# Study guide: an antibody Fv against a MazEF toxin

Target, the mRNA-degrading endonuclease toxin of a MazEF toxin-antitoxin module from Actinomycetes: MSLRRGEVWTLHGYPLPVVVVSGGMYNDQPQPHSVLAMPVLTAESLEAWTVPLADGQYAVVDRIRPYPKEDFRQRQRQIDARALAEVDTLLFKILATN

Starting binder, an antibody Fv given as VH then VL: VH: EVQLQQSGPVLVKPGASVKISCKASGYTFTDYLMHWVRQSNGKSLEWIGRILPKTGRASYKHNFKDKASLTVDKSSSTAYMELHSLTSEDSAVYYCAREDLRYWGQGTTLTVSS VL: QAVVTQESALTTSPGETVTLTCRSSTGAIDEEIFANWVQEKPDHLFTGLIAGTRKRFPGVPARFSGSLIGDKAALTITGAQTEDEAIYFCALGYGRRAVFGGGTKLTVL

The predicted pose of the binder on its target:
């Protein structure tokens, strides 16, 4: 099963959905056995580095980390291009600004 | 209706092995990990390990690595736990529990007695 | 390995609000360390109440809620009922592991 950038998935052993943010070049490699993703909160976040998604969900951008591919359970949806662009912008601000 | 139905109570002698089953119904078996937990006299719950039915891959608490073996049969939606080299200290009630801990089996009482 | 600590027993009365807590020996429970709450009723009847610290399962009465209070996870029962008399376990874990607390015996008089 291919995991694609912008897909929201539930995981085994983790109570939050995640949104995949790594691209196909990274995701399709035989190693590492993981993809980069961010947790999705279903309530207004107390964390500063979030991007609103549809339906009252928020991507927590500064909690990007690898997740094992085998842990991905069920695909829920694809986030839209606006949300992905905001995630990219905020992630680059986190990484590259002072 | 989700149910986790476990095999019945077991009485065995020290040194024996036993296999406990947990049959899942009412949901897609391969969608969730299955935990195994025991409850000893004294009320405490002790996590033994878990198995991912989709791949058959299991992981164990360190002190159970040589005590327990977890398997699944996807065609019957059944998880199994085999317990090895039993002693009286292994006497407890053993549970399967779905990944999210929402649904639990009814428990299997294991008595190890000479 | 983490030790999960809960009150051994609490007593409340019907209609009162009671809060059970759950602490980890390895540090604060926060937005990355998730607590789950499980109820044990007589004859080994186990049912999940809360997952992911805050998420109540469908069918669980609205009087049950999960939260963080300081460095602890908390289960609050707002307007306790006599049927809530049970043992409540906290479980911490992510990925492929779980650690259970000792359980809190709740008495409703």
């Amino acid at each position: 099963m291919s995991l694609r950038r912008g897909e929201v998935w539930t995981l085994h052993g983790y109570p939050l959905p995640v949104v995949v943010v790594s691209g196909g070049m990274y995701n399709d490699q035989p190693q590492p056995h993981s993809v980069l993703a961010m947790p999705v909160l279903t309530a207004e976040s107390l964390e500063a580095w979030t991007v609103p998604l549809a339906d009252g969900q928020y991507a927590v951008v500064d909690r990007i980390r690898p997740y094992p591919k085998e842990d991905f359970r069920q695909r829920q949806r694809q986030i839209d291009a606006r949300a992905l662009a905001e995630v990219d912008t905020l992630l680059f601000k986190i990484l590259a600004t002072n | 209706e989700v149910q986790l139905q476990q095999s019945g109570p077991v009485l065995v002698k020290p040194g024996a092995s036993v296999k406990i089953s947990c049959k899942a119904s009412g949901y897609t078996f391969t969608d969730y990990l299955m935990h195994w937990v025991r409850q000893s006299n004294g009320k405490s719950l002790e996590w033994i390990g878990r198995i991912l039915p989709k791949t058959g891959r299991a992981s164990y608490k360190h002190n159970f690595k040589d005590k327990a073996s977890l398997t699944v049969d996807k065609s019957s939606s059944t998880a199994y736990m085999e317990l090895h080299s039993l002693t009286s200290e292994d006497s407890a009630v053993y549970y399967c529990a779905r990944e999210d801990l929402r649904y639990w089996g009814q428990g299997t009482t294991l008595t190890v007695s000479s | 390995q983490a030790v999960v600590t809960q009150e051994s027993a609490l007593t409340t009365s019907p209609g009162e609000t009671v809060t059970l807590t759950c602490r980890s020996s390895t540090g604060a429970i926060d937005e990355e360390i998730f607590a789950n709450w499980v109820q044990e009723k007589p004859d080994h009847l186990f049912t999940g109440l809360i997952a992911g610290t805050r998420k109540r399962f469908p069918g669980v009465p609205a009087r049950f809620s999960g939260s963080l209070i300081g460095d602890k996870a908390a289960l609050t029962i707002t307007g306790a009922q006599t049927e809530d008399e049970a043992i409540y376990f906290c479980a911490l874990g992510y990925g492929r592991r779980a650690v259970f607390g000792g359980g809190t015996k709740l008495t409703v008089l």

The site discussed here combines several kinds of chemistry. A loop from H12 to L16 offers a histidine, a glycine, a tyrosine, a proline and a leucine. R63, R65 and R73 bring positive charge, while E70 and D71 bring negative charge. Binder residues carry the prefix H: or L: for heavy or light chain, and residues without a prefix belong to the target. Numbering runs sequentially along each chain. Structures and outcomes alike are computed, not measured, so every verdict below is a model's estimate. Each design changes the running best, which at first is the starting binder.

## L:E31D

What happens when this CDR-L1 glutamate becomes aspartate, the same charge on a shorter side chain? The starting model gives no reliable placement, so the old residue's contacts cannot be read.

Result: the substitution is predicted to be advantageous, and this design becomes the running best. L:D31 now forms a salt bridge with R63. Negative charge suits an arginine, and the shorter side chain may simply fit better here.

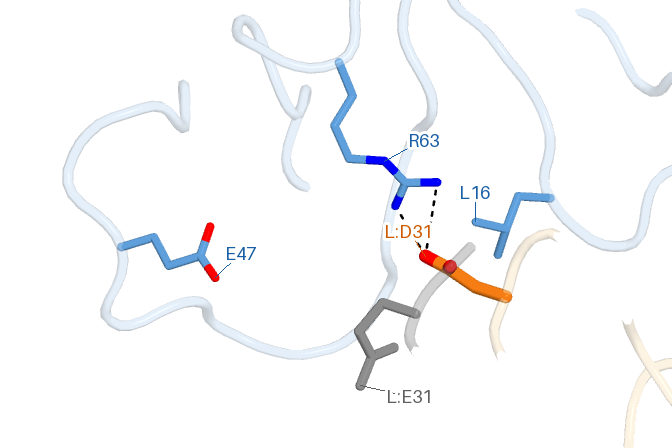
Close-up of L:E31D, with the old side chain gray, the new one orange and target residues L16, E47 and R63 blue. Here and below, any dashes link polar atoms that lie close in one sampled model; the discussion ignores those that don't recur across predictions.

## H:R57S + L:F34M + L:F57L

Can three substitutions together improve the interface? In CDR-H2, H:R57 makes a salt bridge with E70. In CDR-L1, L:F34 packs against G13, Y14 and P15. In CDR-L2, L:F57 has no steady contact with the target.

Result: the trio comes out ahead in the prediction, and all three substitutions are carried forward. H:S57 replaces the salt bridge with a hydrogen bond to E70, L:M34 still packs on G13 and P15, and L:L57 remains without steady contact. Elsewhere, the backbone of H:D31 gains a hydrogen bond to R73 and H:L52 packs on E70, while L:R96 loses its packing on D71. Methionine keeps a greasy surface against the loop, but the gain cannot be assigned to any one change.

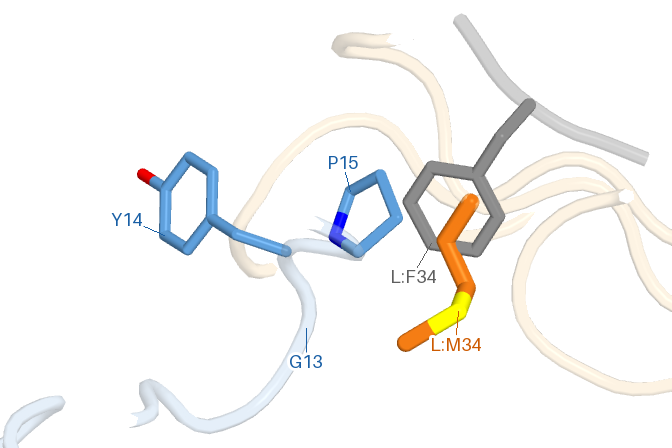
Close-up of L:F34M, with target residues G13, Y14 and P15.

## L:G93V

Would a small hydrophobic side chain help in CDR-L3, where L:G93 only grazes G13?

Result: the substitution is predicted to be tolerated, with no real difference from the running best, which stays as it was. L:V93 does pack on G13, but this small added hydrophobic contact seems to be worth little.

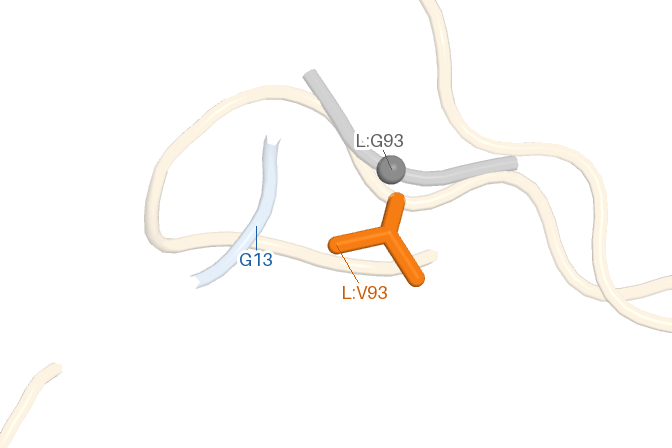
Close-up of L:G93V, with target residue G13.

## H:E99L + L:D31W + L:G52V

How does the interface respond to three more hydrophobic side chains? H:E99, in CDR-H3, packs on H12 and hydrogen-bonds both to it and to the backbone of G13. L:D31 packs on L16 and holds its salt bridge with R63. L:G52, in CDR-L2, has only slight contact with P15.

Result: this design falls far behind in the prediction and is dropped. The model no longer places the binder dependably, so no new contacts can be read. Replacing two acids that have polar or charged partners is a likely part of the problem, though the three effects cannot be separated.

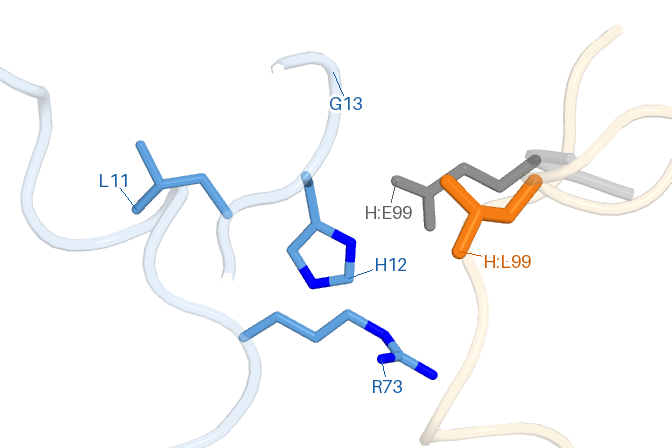
Close-up of H:E99L, the variant laid onto the earlier design's pose, with target residues L11, H12, G13 and R73.

## H:Y32L + H:S57D + L:G95S

Does this mix of changes suit the site? H:Y32, in CDR-H1, lightly touches H12 and R73. H:S57 hydrogen-bonds to E70. L:G95, in CDR-L3, makes slight contact with G13 and Y14.

Result: the combination is predicted to be severely damaging, and the running best is unchanged. Again the model offers no trustworthy pose. An aspartate at H:57 would put negative charge near the negative E70, which may contribute, but the other two changes could matter as much.

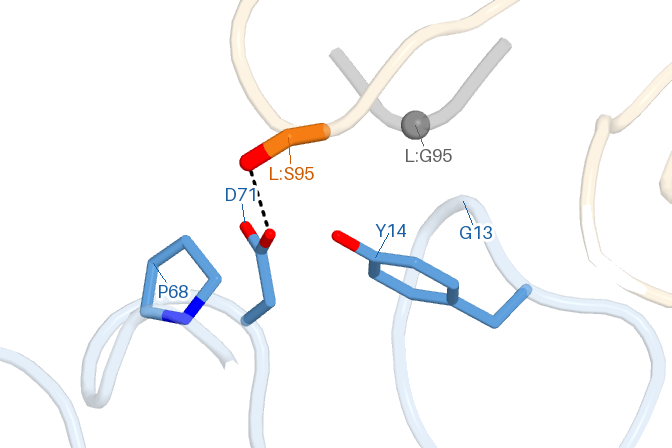
Close-up of L:G95S, with target residues G13, Y14, P68 and D71.

## H:D31H + L:M34I + L:G52L

What if the backbone contact at H:31 stays available while the side chains change? The backbone of H:D31 hydrogen-bonds to R73, L:M34 packs on G13 and P15, and L:G52 grazes P15.

Result: far behind in the prediction, so none of the three is kept. Yet most contacts survive. The backbone of H:H31 still bonds to R73, L:I34 packs on G13, Y14 and P15, and L:L52 lightly touches Y14 and P15. One loss is visible elsewhere: H:E99 no longer hydrogen-bonds to the backbone of G13. That may contribute, but the contacts do not account for so large a drop.

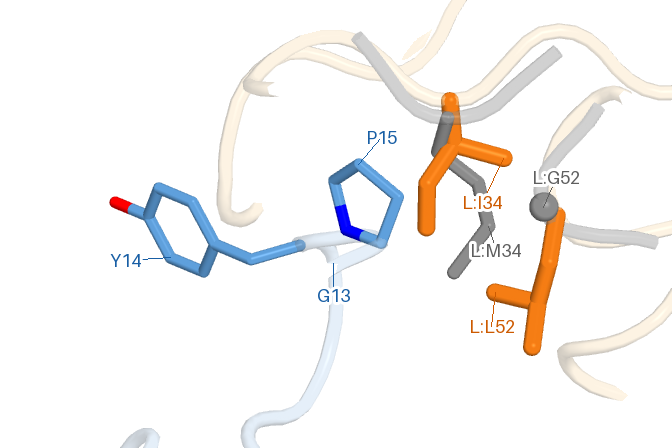
Close-up of L:M34I and L:G52L, with target residues G13, Y14 and P15.

## H:S57D + L:D31N + L:E32D

Can the charges be rearranged around E70 and R63? H:S57 hydrogen-bonds to E70. L:D31 packs on L16, and both it and its CDR-L1 neighbor L:E32 form salt bridges with R63.

Result: this design is predicted to be heavily damaging, and the running best stands. No pose is firm enough to show new contacts. Asparagine lacks the charge that aspartate offers R63, a plausible cost, although the trio does not isolate it.

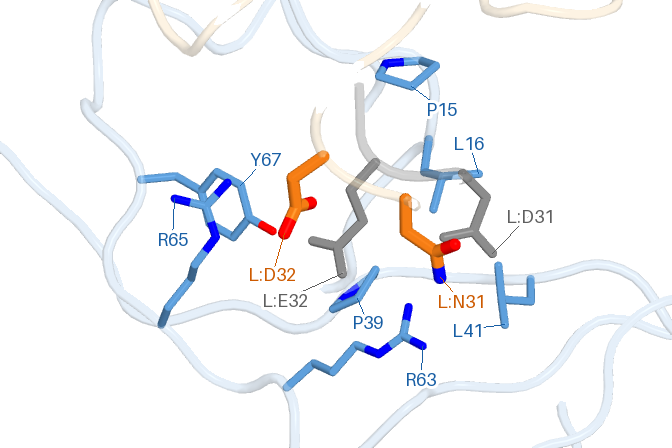
Close-up of L:D31N and L:E32D, the variant laid onto the earlier design's pose, with target residues P15, L16, P39, L41, R63, R65 and Y67.

## H:S57N

Is a larger, uncharged polar side chain better beside E70? This design changes only H:S57, which hydrogen-bonds to that glutamate.

Result: the substitution comes out behind in the prediction, and serine stays. H:N57 keeps the hydrogen bond and also packs on E70, while L:R96 regains packing on D71. By contacts alone this looks like an improvement, so they do not explain the result.

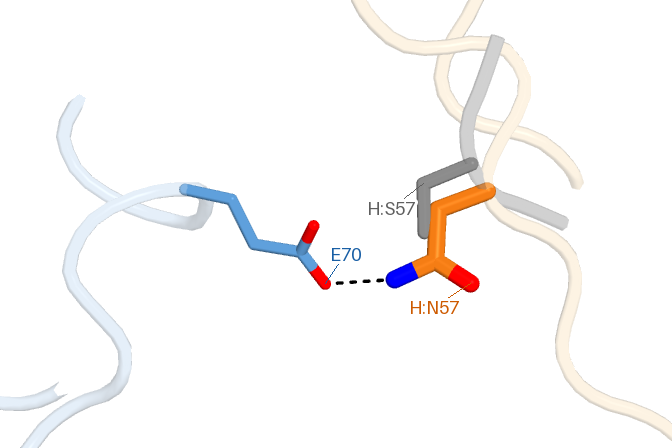
Close-up of H:S57N, with target residue E70.

## L:D31E + L:E32D + L:M34W

What do three changes within CDR-L1 do together? L:D31 packs on L16 and pairs with R63, L:E32 also pairs with R63, and L:M34 packs on G13 and P15.

Result: the trio is predicted to be damaging, and it is not carried forward. L:E31 still packs on L16 but no longer forms the salt bridge. L:D32 keeps its own, and L:W34 packs on G13, Y14 and P15. Weaker charge pairing with R63 may be one cost, but the substitutions were not tested separately.

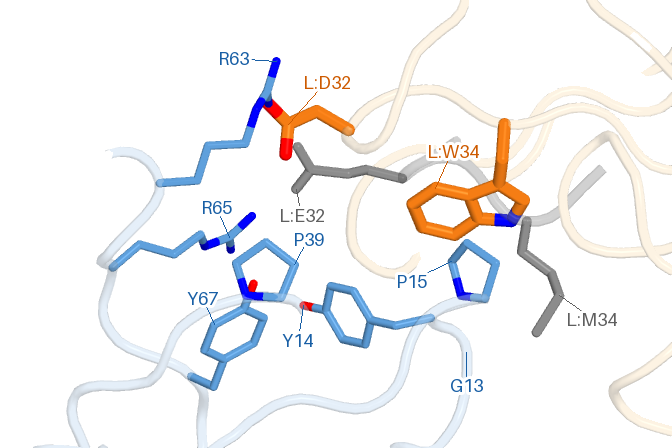
Close-up of L:E32D and L:M34W, with target residues G13, Y14, P15, P39, R63, R65 and Y67.

## L:M34Q

Does position L:34 accept a polar side chain? The methionine packs on G13 and P15, and nothing else changes in this design.

Result: glutamine lands behind the running best in the prediction, so methionine remains. L:Q34 packs on P15 but not on G13. A polar amide is probably a poorer match than methionine for this largely nonpolar contact.

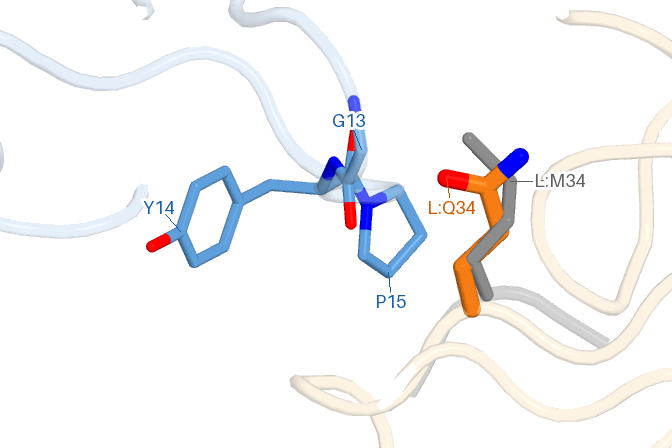
Close-up of L:M34Q, with target residues G13, Y14 and P15.

## L:G93D

Valine has already been tried at L:93. How does a negative charge fare there, where glycine only brushes G13?

Result: aspartate is predicted to be damaging, and glycine is retained. L:D93 makes the same slight contact with G13. A charge with no evident partner may be unfavorable here, though the contacts themselves show no clear cause.

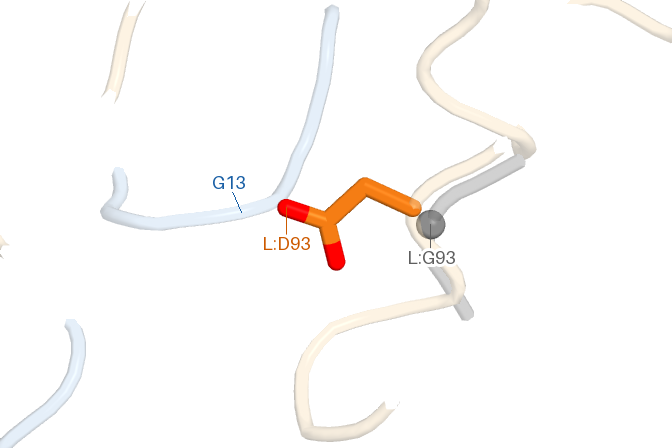
Close-up of L:G93D, with target residue G13.

## H:D31E + H:R50K + H:E99K

What follows from two charge-preserving changes and one charge reversal in the heavy chain? The backbone of H:D31 hydrogen-bonds to R73. H:R50, in CDR-H2, barely reaches D71. H:E99 packs on H12 and hydrogen-bonds to it and to the backbone of G13.

Result: the design drops far behind in the prediction, leaving the running best in place. No dependable contacts can be described. Reversing the charge at H:99 is the most drastic change and a reasonable suspect, but the test does not single it out.

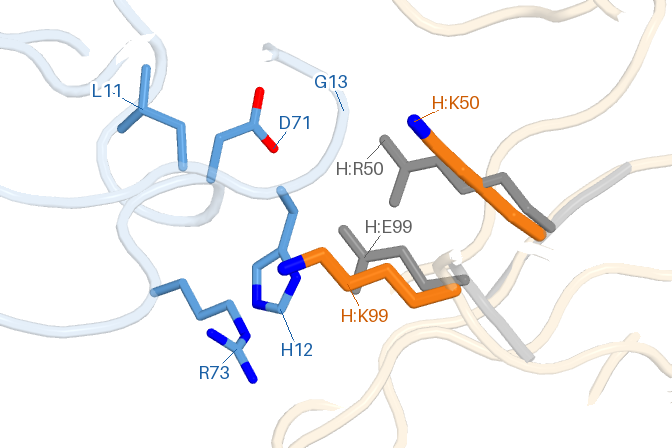
Close-up of H:E99K and H:R50K, the variant laid onto the earlier design's pose, with target residues L11, H12, G13, D71 and R73.

## L:A35V

Can a residue without steady target contact still matter? L:A35 sits in CDR-L1 beside L:M34, and valine adds a little hydrophobic bulk.

Result: the substitution is predicted to be advantageous, and L:V35 joins the running best. It has no steady contact with the target either. Any benefit is therefore presumably indirect, and the contacts do not show how it arises.

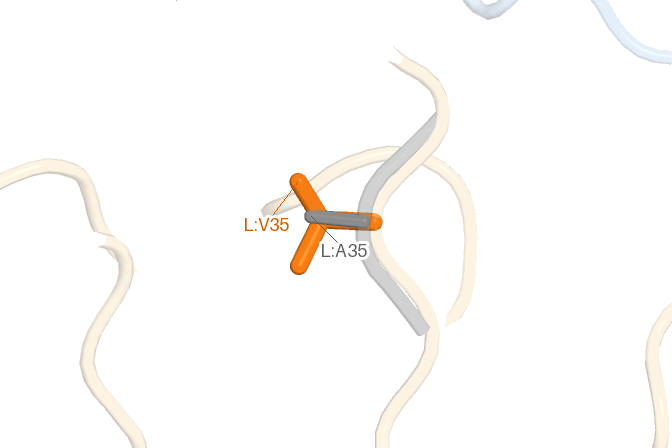
Close-up of L:A35V; no target residue is close enough to be drawn.

## H:Y32R + H:S57Y + L:I33L

Do these three positions tolerate new side chains? In the running best, H:Y32 packs on R73 and hydrogen-bonds to it, H:S57 hydrogen-bonds to E70, and L:I33, in CDR-L1, lightly touches P15.

Result: the combination is predicted to be strongly damaging and is set aside. The model settles on no clear arrangement. Arginine at H:32 would bring positive charge toward the positive R73, a likely difficulty, though its share of the loss is unknown.

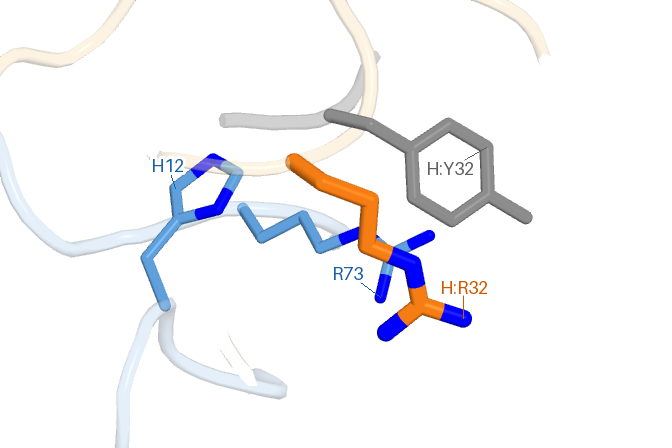
Close-up of H:Y32R, with target residues H12 and R73.

## H:Y32F

How much does the tyrosine hydroxyl contribute? Phenylalanine keeps the aromatic ring but removes that group, while H:Y32 both packs on R73 and hydrogen-bonds to it.

Result: phenylalanine is predicted to be tolerated, level with the running best, and tyrosine stays. H:F32 has only slight contact with R73 and no hydrogen bond. The hydroxyl therefore seems to add little to the predicted outcome.

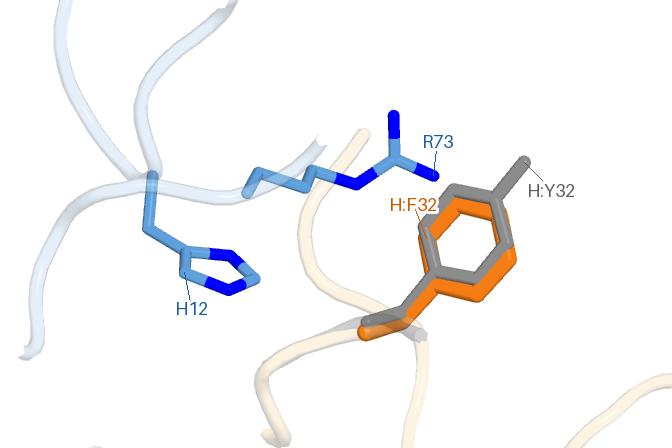
Close-up of H:Y32F, with target residues H12 and R73.

## The overall best design

The best design is the one that added L:V35. Relative to the start it carries L:E31D, H:R57S, L:F34M, L:F57L and L:A35V. It is predicted to be far better than the starting binder, with moderate confidence in its modelled interface.

Best design, VH then VL: VH: EVQLQQSGPVLVKPGASVKISCKASGYTFTDYLMHWVRQSNGKSLEWIGRILPKTGSASYKHNFKDKASLTVDKSSSTAYMELHSLTSEDSAVYYCAREDLRYWGQGTTLTVSS VL: QAVVTQESALTTSPGETVTLTCRSSTGAIDDEIMVNWVQEKPDHLFTGLIAGTRKRLPGVPARFSGSLIGDKAALTITGAQTEDEAIYFCALGYGRRAVFGGGTKLTVL

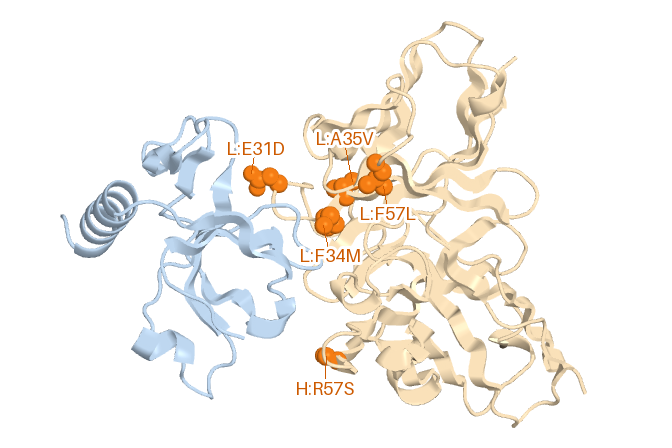
The whole final complex, with the target pale blue, the binder pale orange and the side chains that differ from the start shown as orange spheres.

## What this target wants from a binder

The predictions favor negative charge in CDR-L1 facing the target's arginines. L:D31 pairs with R63, and L:E32 pairs with R63 and R65. Aspartate beats glutamate at L:31 in the one direct comparison. Changes at L:32 were tried only in groups, so its preference is less certain.

At L:34, a flexible hydrophobic side chain against G13, Y14 and P15 looks best. Glutamine alone is predicted to be worse, while isoleucine and tryptophan appear only in losing combinations. Nearby, L:V35 is favored despite lacking steady target contact.

In the heavy chain, H:E99 engages H12 and the backbone of G13. Leucine and lysine there both belong to designs that fall far behind, so keeping the glutamate is the cautious choice. At H:57, serine bonds to E70 and is favored over asparagine; aspartate and tyrosine fared badly, but only alongside other changes. At H:32, an aromatic ring seems sufficient, with or without the hydroxyl.

The final model also shows H:L33 packing on H12, H:L52 packing on H12 and E70, and L:R96 forming salt bridges with E70 and D71. These residues were never varied, so their importance is inferred from contacts alone. At L:93, glycine or valine is predicted to serve equally well, while aspartate is best avoided. More broadly, the predictions favor matching charge to the target's charged residues, and they warn that more contacts do not always mean a better design.